Q: The target is an EthD domain-containing protein, and the binder is an antibody Fv.

Target: MVKFTILLRKRADLSHDEFVTYHKTKHAPLFISLPEVQQHVRRYVQCHSLPIALPGMPPQAYDGITELWFDNEAAMGQVFMSERYLALVRPDEAKFLDMGGCGFLVCSENPVL

Starting design: VH: QVQLQESGPGLVKPSETLSLTCTVSGFFILMFNYHWVRQAPGKGLEWLGVILFGILTKYNTPFTSRLTISVDTSKNQFSLKLSSVTAADTAVYYCARTFDTEIDHWGQGTLVTVSS VL: EIVLTQSPDFQSVTPKEKVTITCRASQSVGTSLHWYQQKPDQSPKLLIKHATTLQSGIPSRFSGSGSGTDFTLTINSLEAEDAATYYCQQSKDWPKTFGQGTKLEIK

This is the structural model for those sequences.
């Protein structure tokens, strides 16, 4: 089981609410409509930042997180190297994300609780 | 203002490993796809392979045993290693970027000659 | 893999003429076909994306048409600076492939 995590920065010209609304109501339905996603993505979770300031901490660096679970790296490739993902999902990411400001991580999970 | 710049040795001996680096400036490389394309003297363009998100690779079938594409995010660079080279590997090597499907940025190209 | 065949391989052309270059795919690529210009001793440059969409900064004398297997690049009034080699490239399937190129020279 591998987890693909995207650290999201919204476009500067969107409000936080506009970003969250687009991510939830436009981007997520598009992504899950892909046959490759339905076949290979085991879990999909969107996180959106809350307006919480922690004393002594810098402002939150990201507006959200996308989390995707796959059985293995090959399943991840079936989604991200697919022509449907590249032609449909990638252009839609640019509509609400600052692509140069996003980051990502591929990891395994260790549940502690 | 995205720029791609190839670097590496211009001369490689037969049977050795060709090693090239592409330095990316103007943006962080993680959310784009990076390709290597080559052009033998007087010939057309040949797609070698791609790396997505710095981790997912696909190589053109003739190169699957000899080609490695990798990324160094700390230097904003991606690299090509092509092992067991012959004179047939003499070419101008280009690094290239796609966001989705079309190559929107090309490097300047670097000539690599395989010669004794 | 998808083979792209361009025609002609070479053409000697006169300025201000209309020039047509074709690209035929061995199987359907939909609109996932792109055109590049490569001037002598330069890297390729994107001209047309998705068969018909002109890339920003490219002169309007360039246009693209087609879908499926048959594609055309048109230069409506050739200029001397258009002397170059032109490549089509498909992005439908892996591996990504290029046509063999069409070289345009000025008479």

How does this design sit on the target?

A: Every structure and binding effect here is a computer prediction, not a measurement. Numbering is sequential along each chain, and binder residues are marked VH or VL.

VH makes most of the interface. In CDR-H1, VH L30 and VH M31 rest on target F104, and VH M31 forms a backbone hydrogen bond with target R90. In CDR-H2, VH F53 meets the target's aromatic F4, F80 and F104, while VH L56 lies along the target helix from E73 to F80. In CDR-H3, VH F99 forms another backbone hydrogen bond with target R90. VL W94 leans on target M81 and hydrogen-bonds to its backbone.

Q: What does S to Q at VL position 91 do?

A: This candidate scores below the parent, our starting design. The serine only grazes target E83, and with glutamine the complex cannot be modelled reliably. The longer side chain may lack room in CDR-L3.

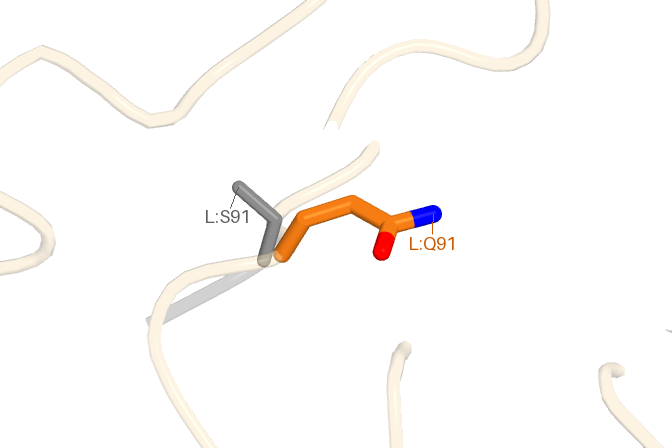
S to Q at VL position 91, with the old side chain gray and the new one orange; target residues, blue in close-ups, are too distant to appear here. Only one of the repeated predictions is pictured each time, with dashes for its possible hydrogen bonds; a bond that most other predictions lack is treated as absent in the text.

Q: And F to W at VH position 32?

A: Predicted binding is weaker. This CDR-H1 phenylalanine brushes target R90, and the tryptophan candidate has no dependable placement. A larger ring might disturb the loop beside that arginine.

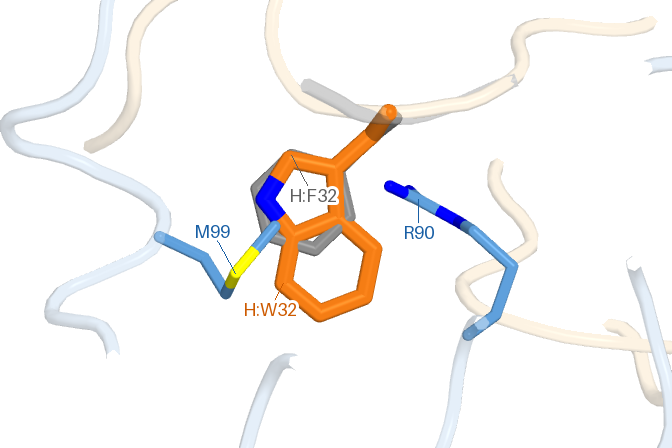
F to W at VH position 32, overlaid on the parent's pose, with target R90 and M99.

Q: How about V to L at VH position 50?

A: The calculation strongly disfavors it. The valine, in CDR-H2, makes only glancing contact with target M81, and with leucine the binding geometry is uncertain. So light a contact does not explain so large a loss.

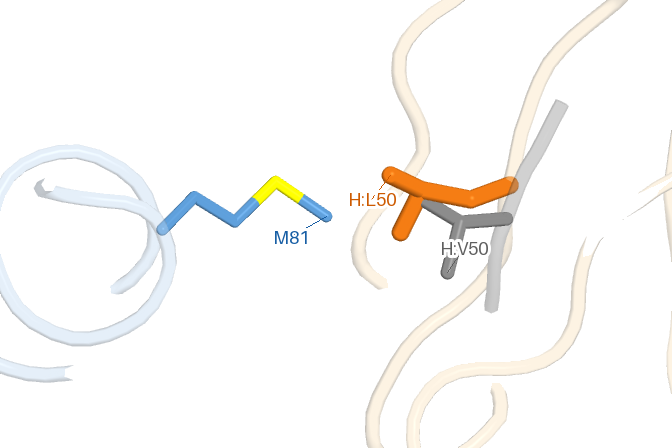
V to L at VH position 50, beside target M81.

Q: And V to A at the same position?

A: It also scores far below the parent, with no trustworthy model of its contacts. Since both a larger and a smaller side chain fare badly, valine's branched shape may support the binder surface facing target M81. Valine stays.

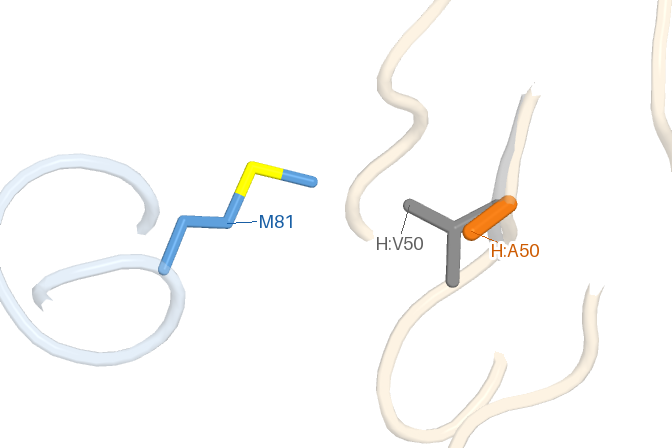
V to A at VH position 50, overlaid on the parent's pose, with target M81.

Q: What about Q to D at VL position 55?

A: It is predicted to be harmless, but brings no gain and is not kept. Neither residue at this CDR-L2 position touches the target consistently. Elsewhere, VH F27 picks up contact with target M99, without evident benefit.

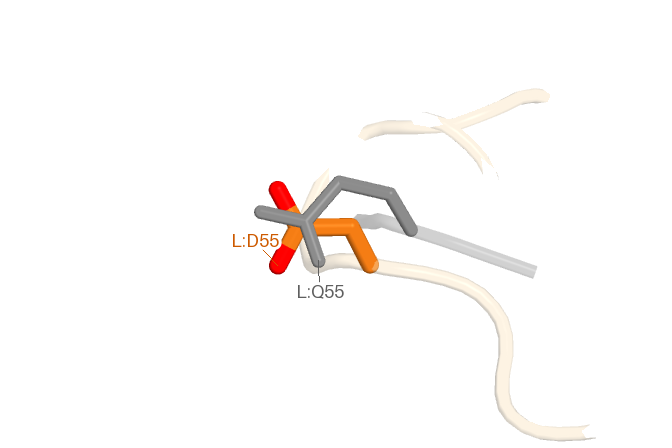
Q to D at VL position 55, with no target residue near enough to draw.

Q: What happens with K to N at VL position 96?

A: Predicted binding is much weaker. This CDR-L3 lysine has no persistent target contact, and the asparagine candidate cannot be placed with confidence, so the contacts leave the loss unexplained.

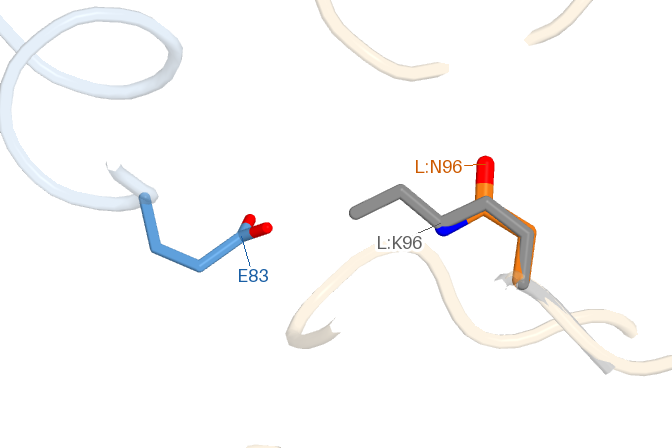
K to N at VL position 96, overlaid on the parent's pose, with target E83.

Q: And K to R there?

A: That is predicted to be very harmful too, and again no clear binding arrangement emerges. Arginine keeps the positive charge, so charge alone seems insufficient. Lysine's slender shape may matter within the antibody, and it is retained.

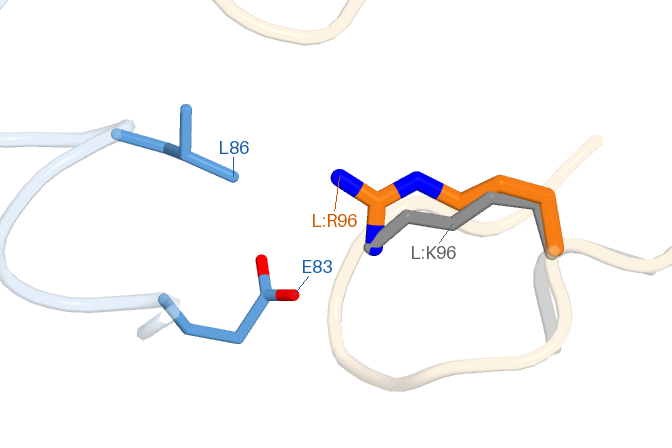
K to R at VL position 96, overlaid on the parent's pose, with target E83 and L86.

Q: How does M to V at VH position 31 fare?

A: It scores far below the parent. Methionine lies against target F104 and makes the backbone hydrogen bond with target R90, whereas valine's contacts are uncertain. A shorter, branched side chain may fall short of the ring or shift the backbone.

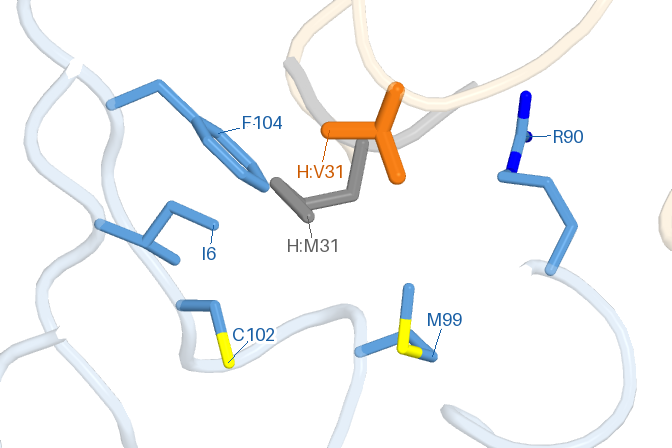
M to V at VH position 31, among target I6, R90, M99, C102 and F104.

Q: What about D to T at VH position 100?

A: The calculation strongly favors it, and this candidate becomes the parent. Both residues sit against target P91. Elsewhere, VL S32 gains a hydrogen bond to target E83, while VH I55 loses contact with target V106. Neutral threonine is plausibly easier to bury against a proline ring than charged aspartate, which holds water tightly.

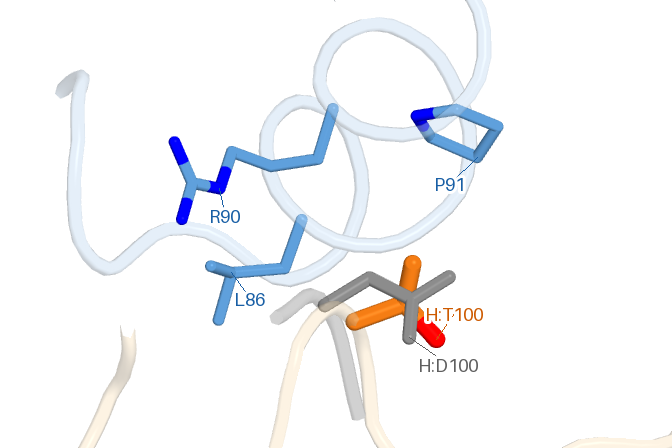
D to T at VH position 100, with target L86, R90 and P91.

Q: On this parent, what does Q to D at VL position 55 do?

A: Predicted binding is essentially unchanged. Neither side chain engages the target in any lasting way, which fits the indifference to an added charge. Glutamine stays.

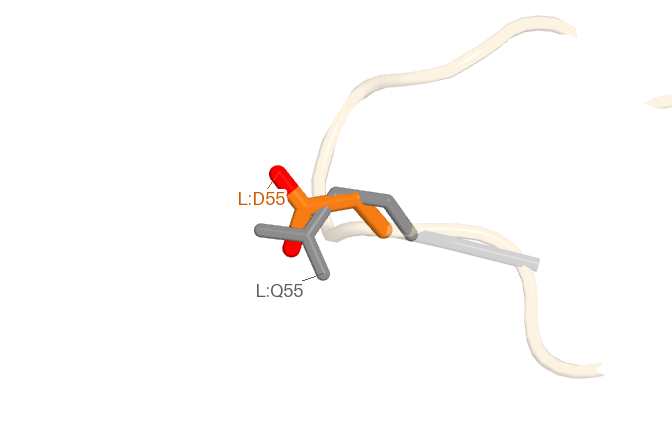
Q to D at VL position 55, with no target residue within drawing range.

Q: And L to Q at VH position 30?

A: It scores about level with the parent and is not carried forward. Glutamine rests on target F104 as leucine does, and VH I55 regains target V106. Glutamine's methylene groups may stand in for leucine's nonpolar surface.

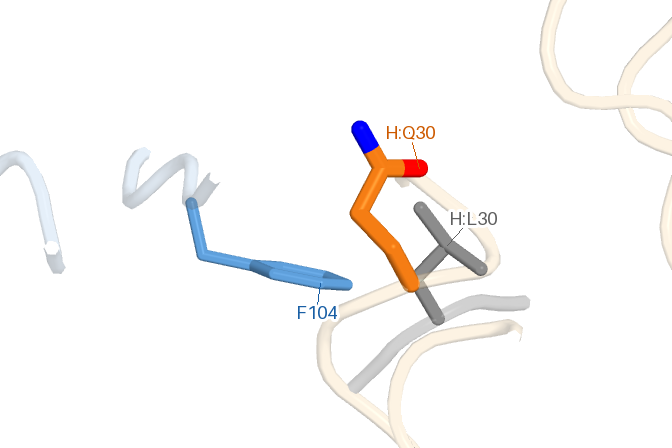
L to Q at VH position 30, beside target F104.

Q: What comes of T to L at VH position 101?

A: It is predicted to be helpful and joins the parent. Threonine touches target L86 and A87; leucine keeps these and also reaches target E83. The larger nonpolar side chain probably lets CDR-H3 cover more of this helix face.

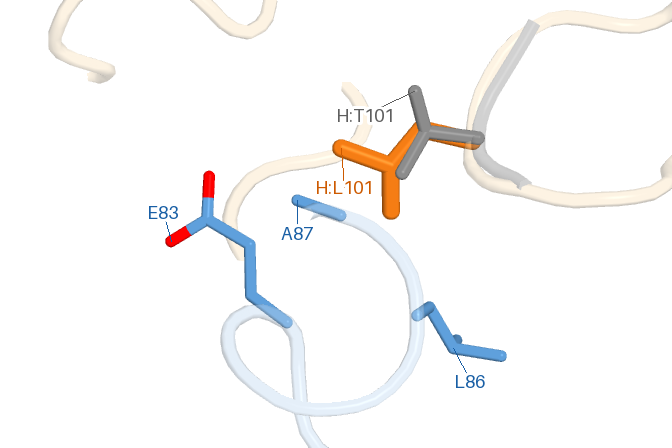
T to L at VH position 101, with target E83, L86 and A87.

Q: How about I to S at VH position 29?

A: Predicted binding is much stronger, making this the new parent. Isoleucine has no stable target contact, whereas serine hydrogen-bonds to the backbone of target M99, in a loop. VH M31 also gains target E93, and VH N33 forms a hydrogen bond to target R90. Meanwhile VH L52 trades target F80 for M81, and VH L56 loses target G77 and M81. A small polar residue may let CDR-H1 settle against the target loop, with CDR-H2 shifting in response.

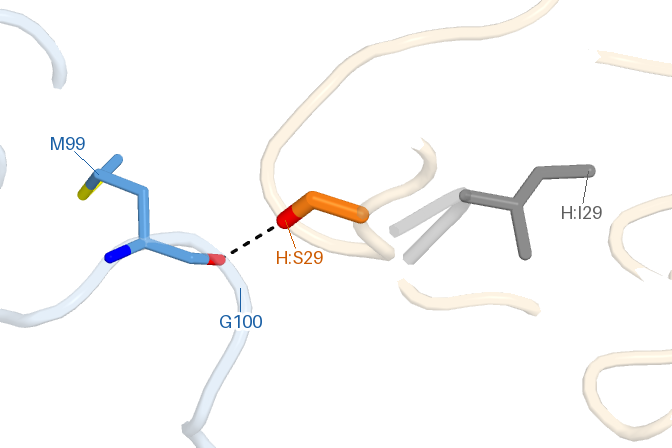
I to S at VH position 29, with the old binder overlaid on the new pose beside target M99 and G100.

Q: What does S to K at that position do?

A: The calculation disfavors it. Lysine contacts target G100 and hydrogen-bonds to that residue's backbone instead of target M99's. VH L52 regains target F80 and VH L56 regains target G77, but VH F27 loses target M99, VH L30 loses target F104, and VH M31 loses target E93. The long side chain may displace CDR-H1 despite making a hydrogen bond.

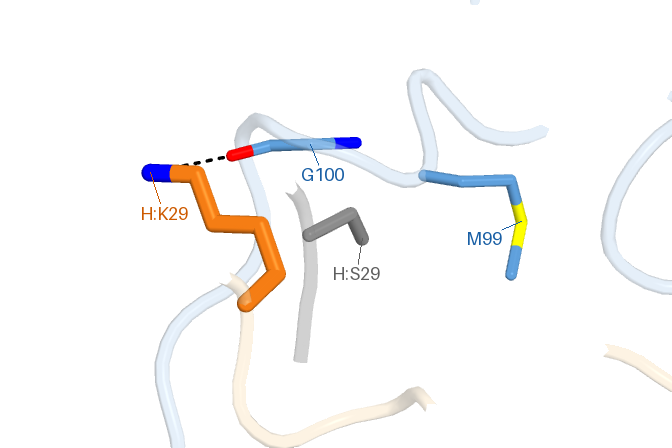
S to K at VH position 29, with target M99 and G100.

Q: And S to W there?

A: It scores below the parent, so serine stays. Tryptophan lies against target M99 without the hydrogen bond. The same CDR-H2 contacts return as with lysine, but VH M31 loses target E93, M99 and C102. Isoleucine, lysine and tryptophan all trail serine, suggesting that bulk here costs neighboring residues their fit.

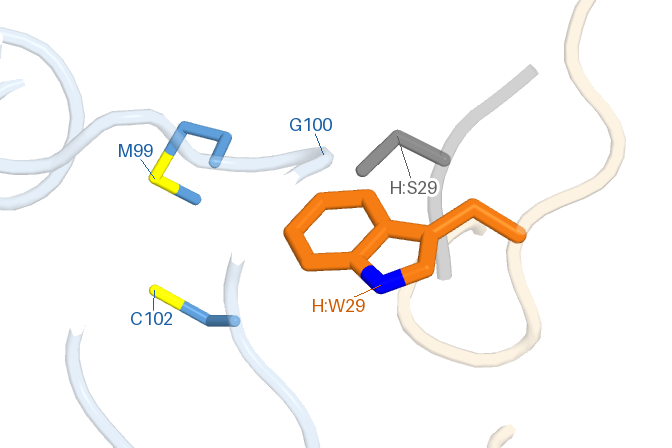
S to W at VH position 29, with target M99, G100 and C102.

Q: Which design ranks highest overall?

A: The one combining D to T at VH position 100, T to L at VH position 101 and I to S at VH position 29. Its predicted binding is much stronger than the starting design's, and its interface is modelled with confidence.

Final design: VH: QVQLQESGPGLVKPSETLSLTCTVSGFFSLMFNYHWVRQAPGKGLEWLGVILFGILTKYNTPFTSRLTISVDTSKNQFSLKLSSVTAADTAVYYCARTFTLEIDHWGQGTLVTVSS VL: EIVLTQSPDFQSVTPKEKVTITCRASQSVGTSLHWYQQKPDQSPKLLIKHATTLQSGIPSRFSGSGSGTDFTLTINSLEAEDAATYYCQQSKDWPKTFGQGTKLEIK

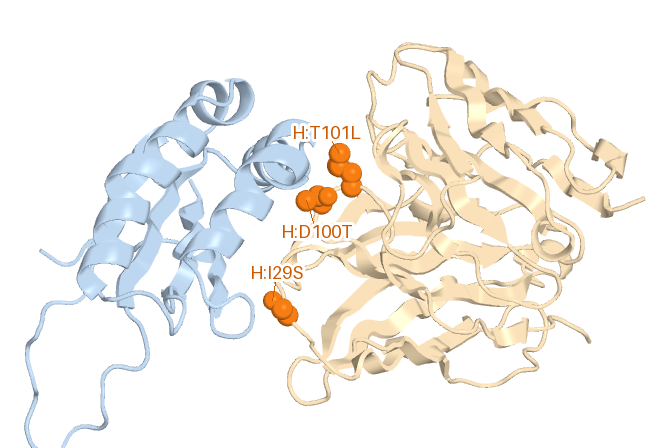
The whole final complex, with the target pale blue, the binder pale orange and the side chains that differ from the start as orange spheres.

Q: So what does this target want from a binder?

A: The predictions favor nonpolar packing supported by hydrogen bonds. VH F53 and VH M31 cover the patch around target F104, while VH L52, VH K58 and VL W94 surround target M81. VH M31, VH N33 and VH F99 hydrogen-bond with target R90. Target E83 takes a hydrogen bond from VL S32 and a salt bridge from VL K92.

Among the edited positions, they favor small, polar serine at VH 29 beside the target loop, neutral threonine at VH 100 against target P91, and nonpolar leucine at VH 101 along the target helix. They tolerate glutamine at VH 30 and aspartate at VL 55. They disfavor bulk at VH 29, aspartate at VH 100, valine at VH 31, and the larger replacements for VH F32 and VL S91. They also favor keeping VH V50 and VL K96, where even conservative swaps are predicted to be costly despite little direct contact with the target.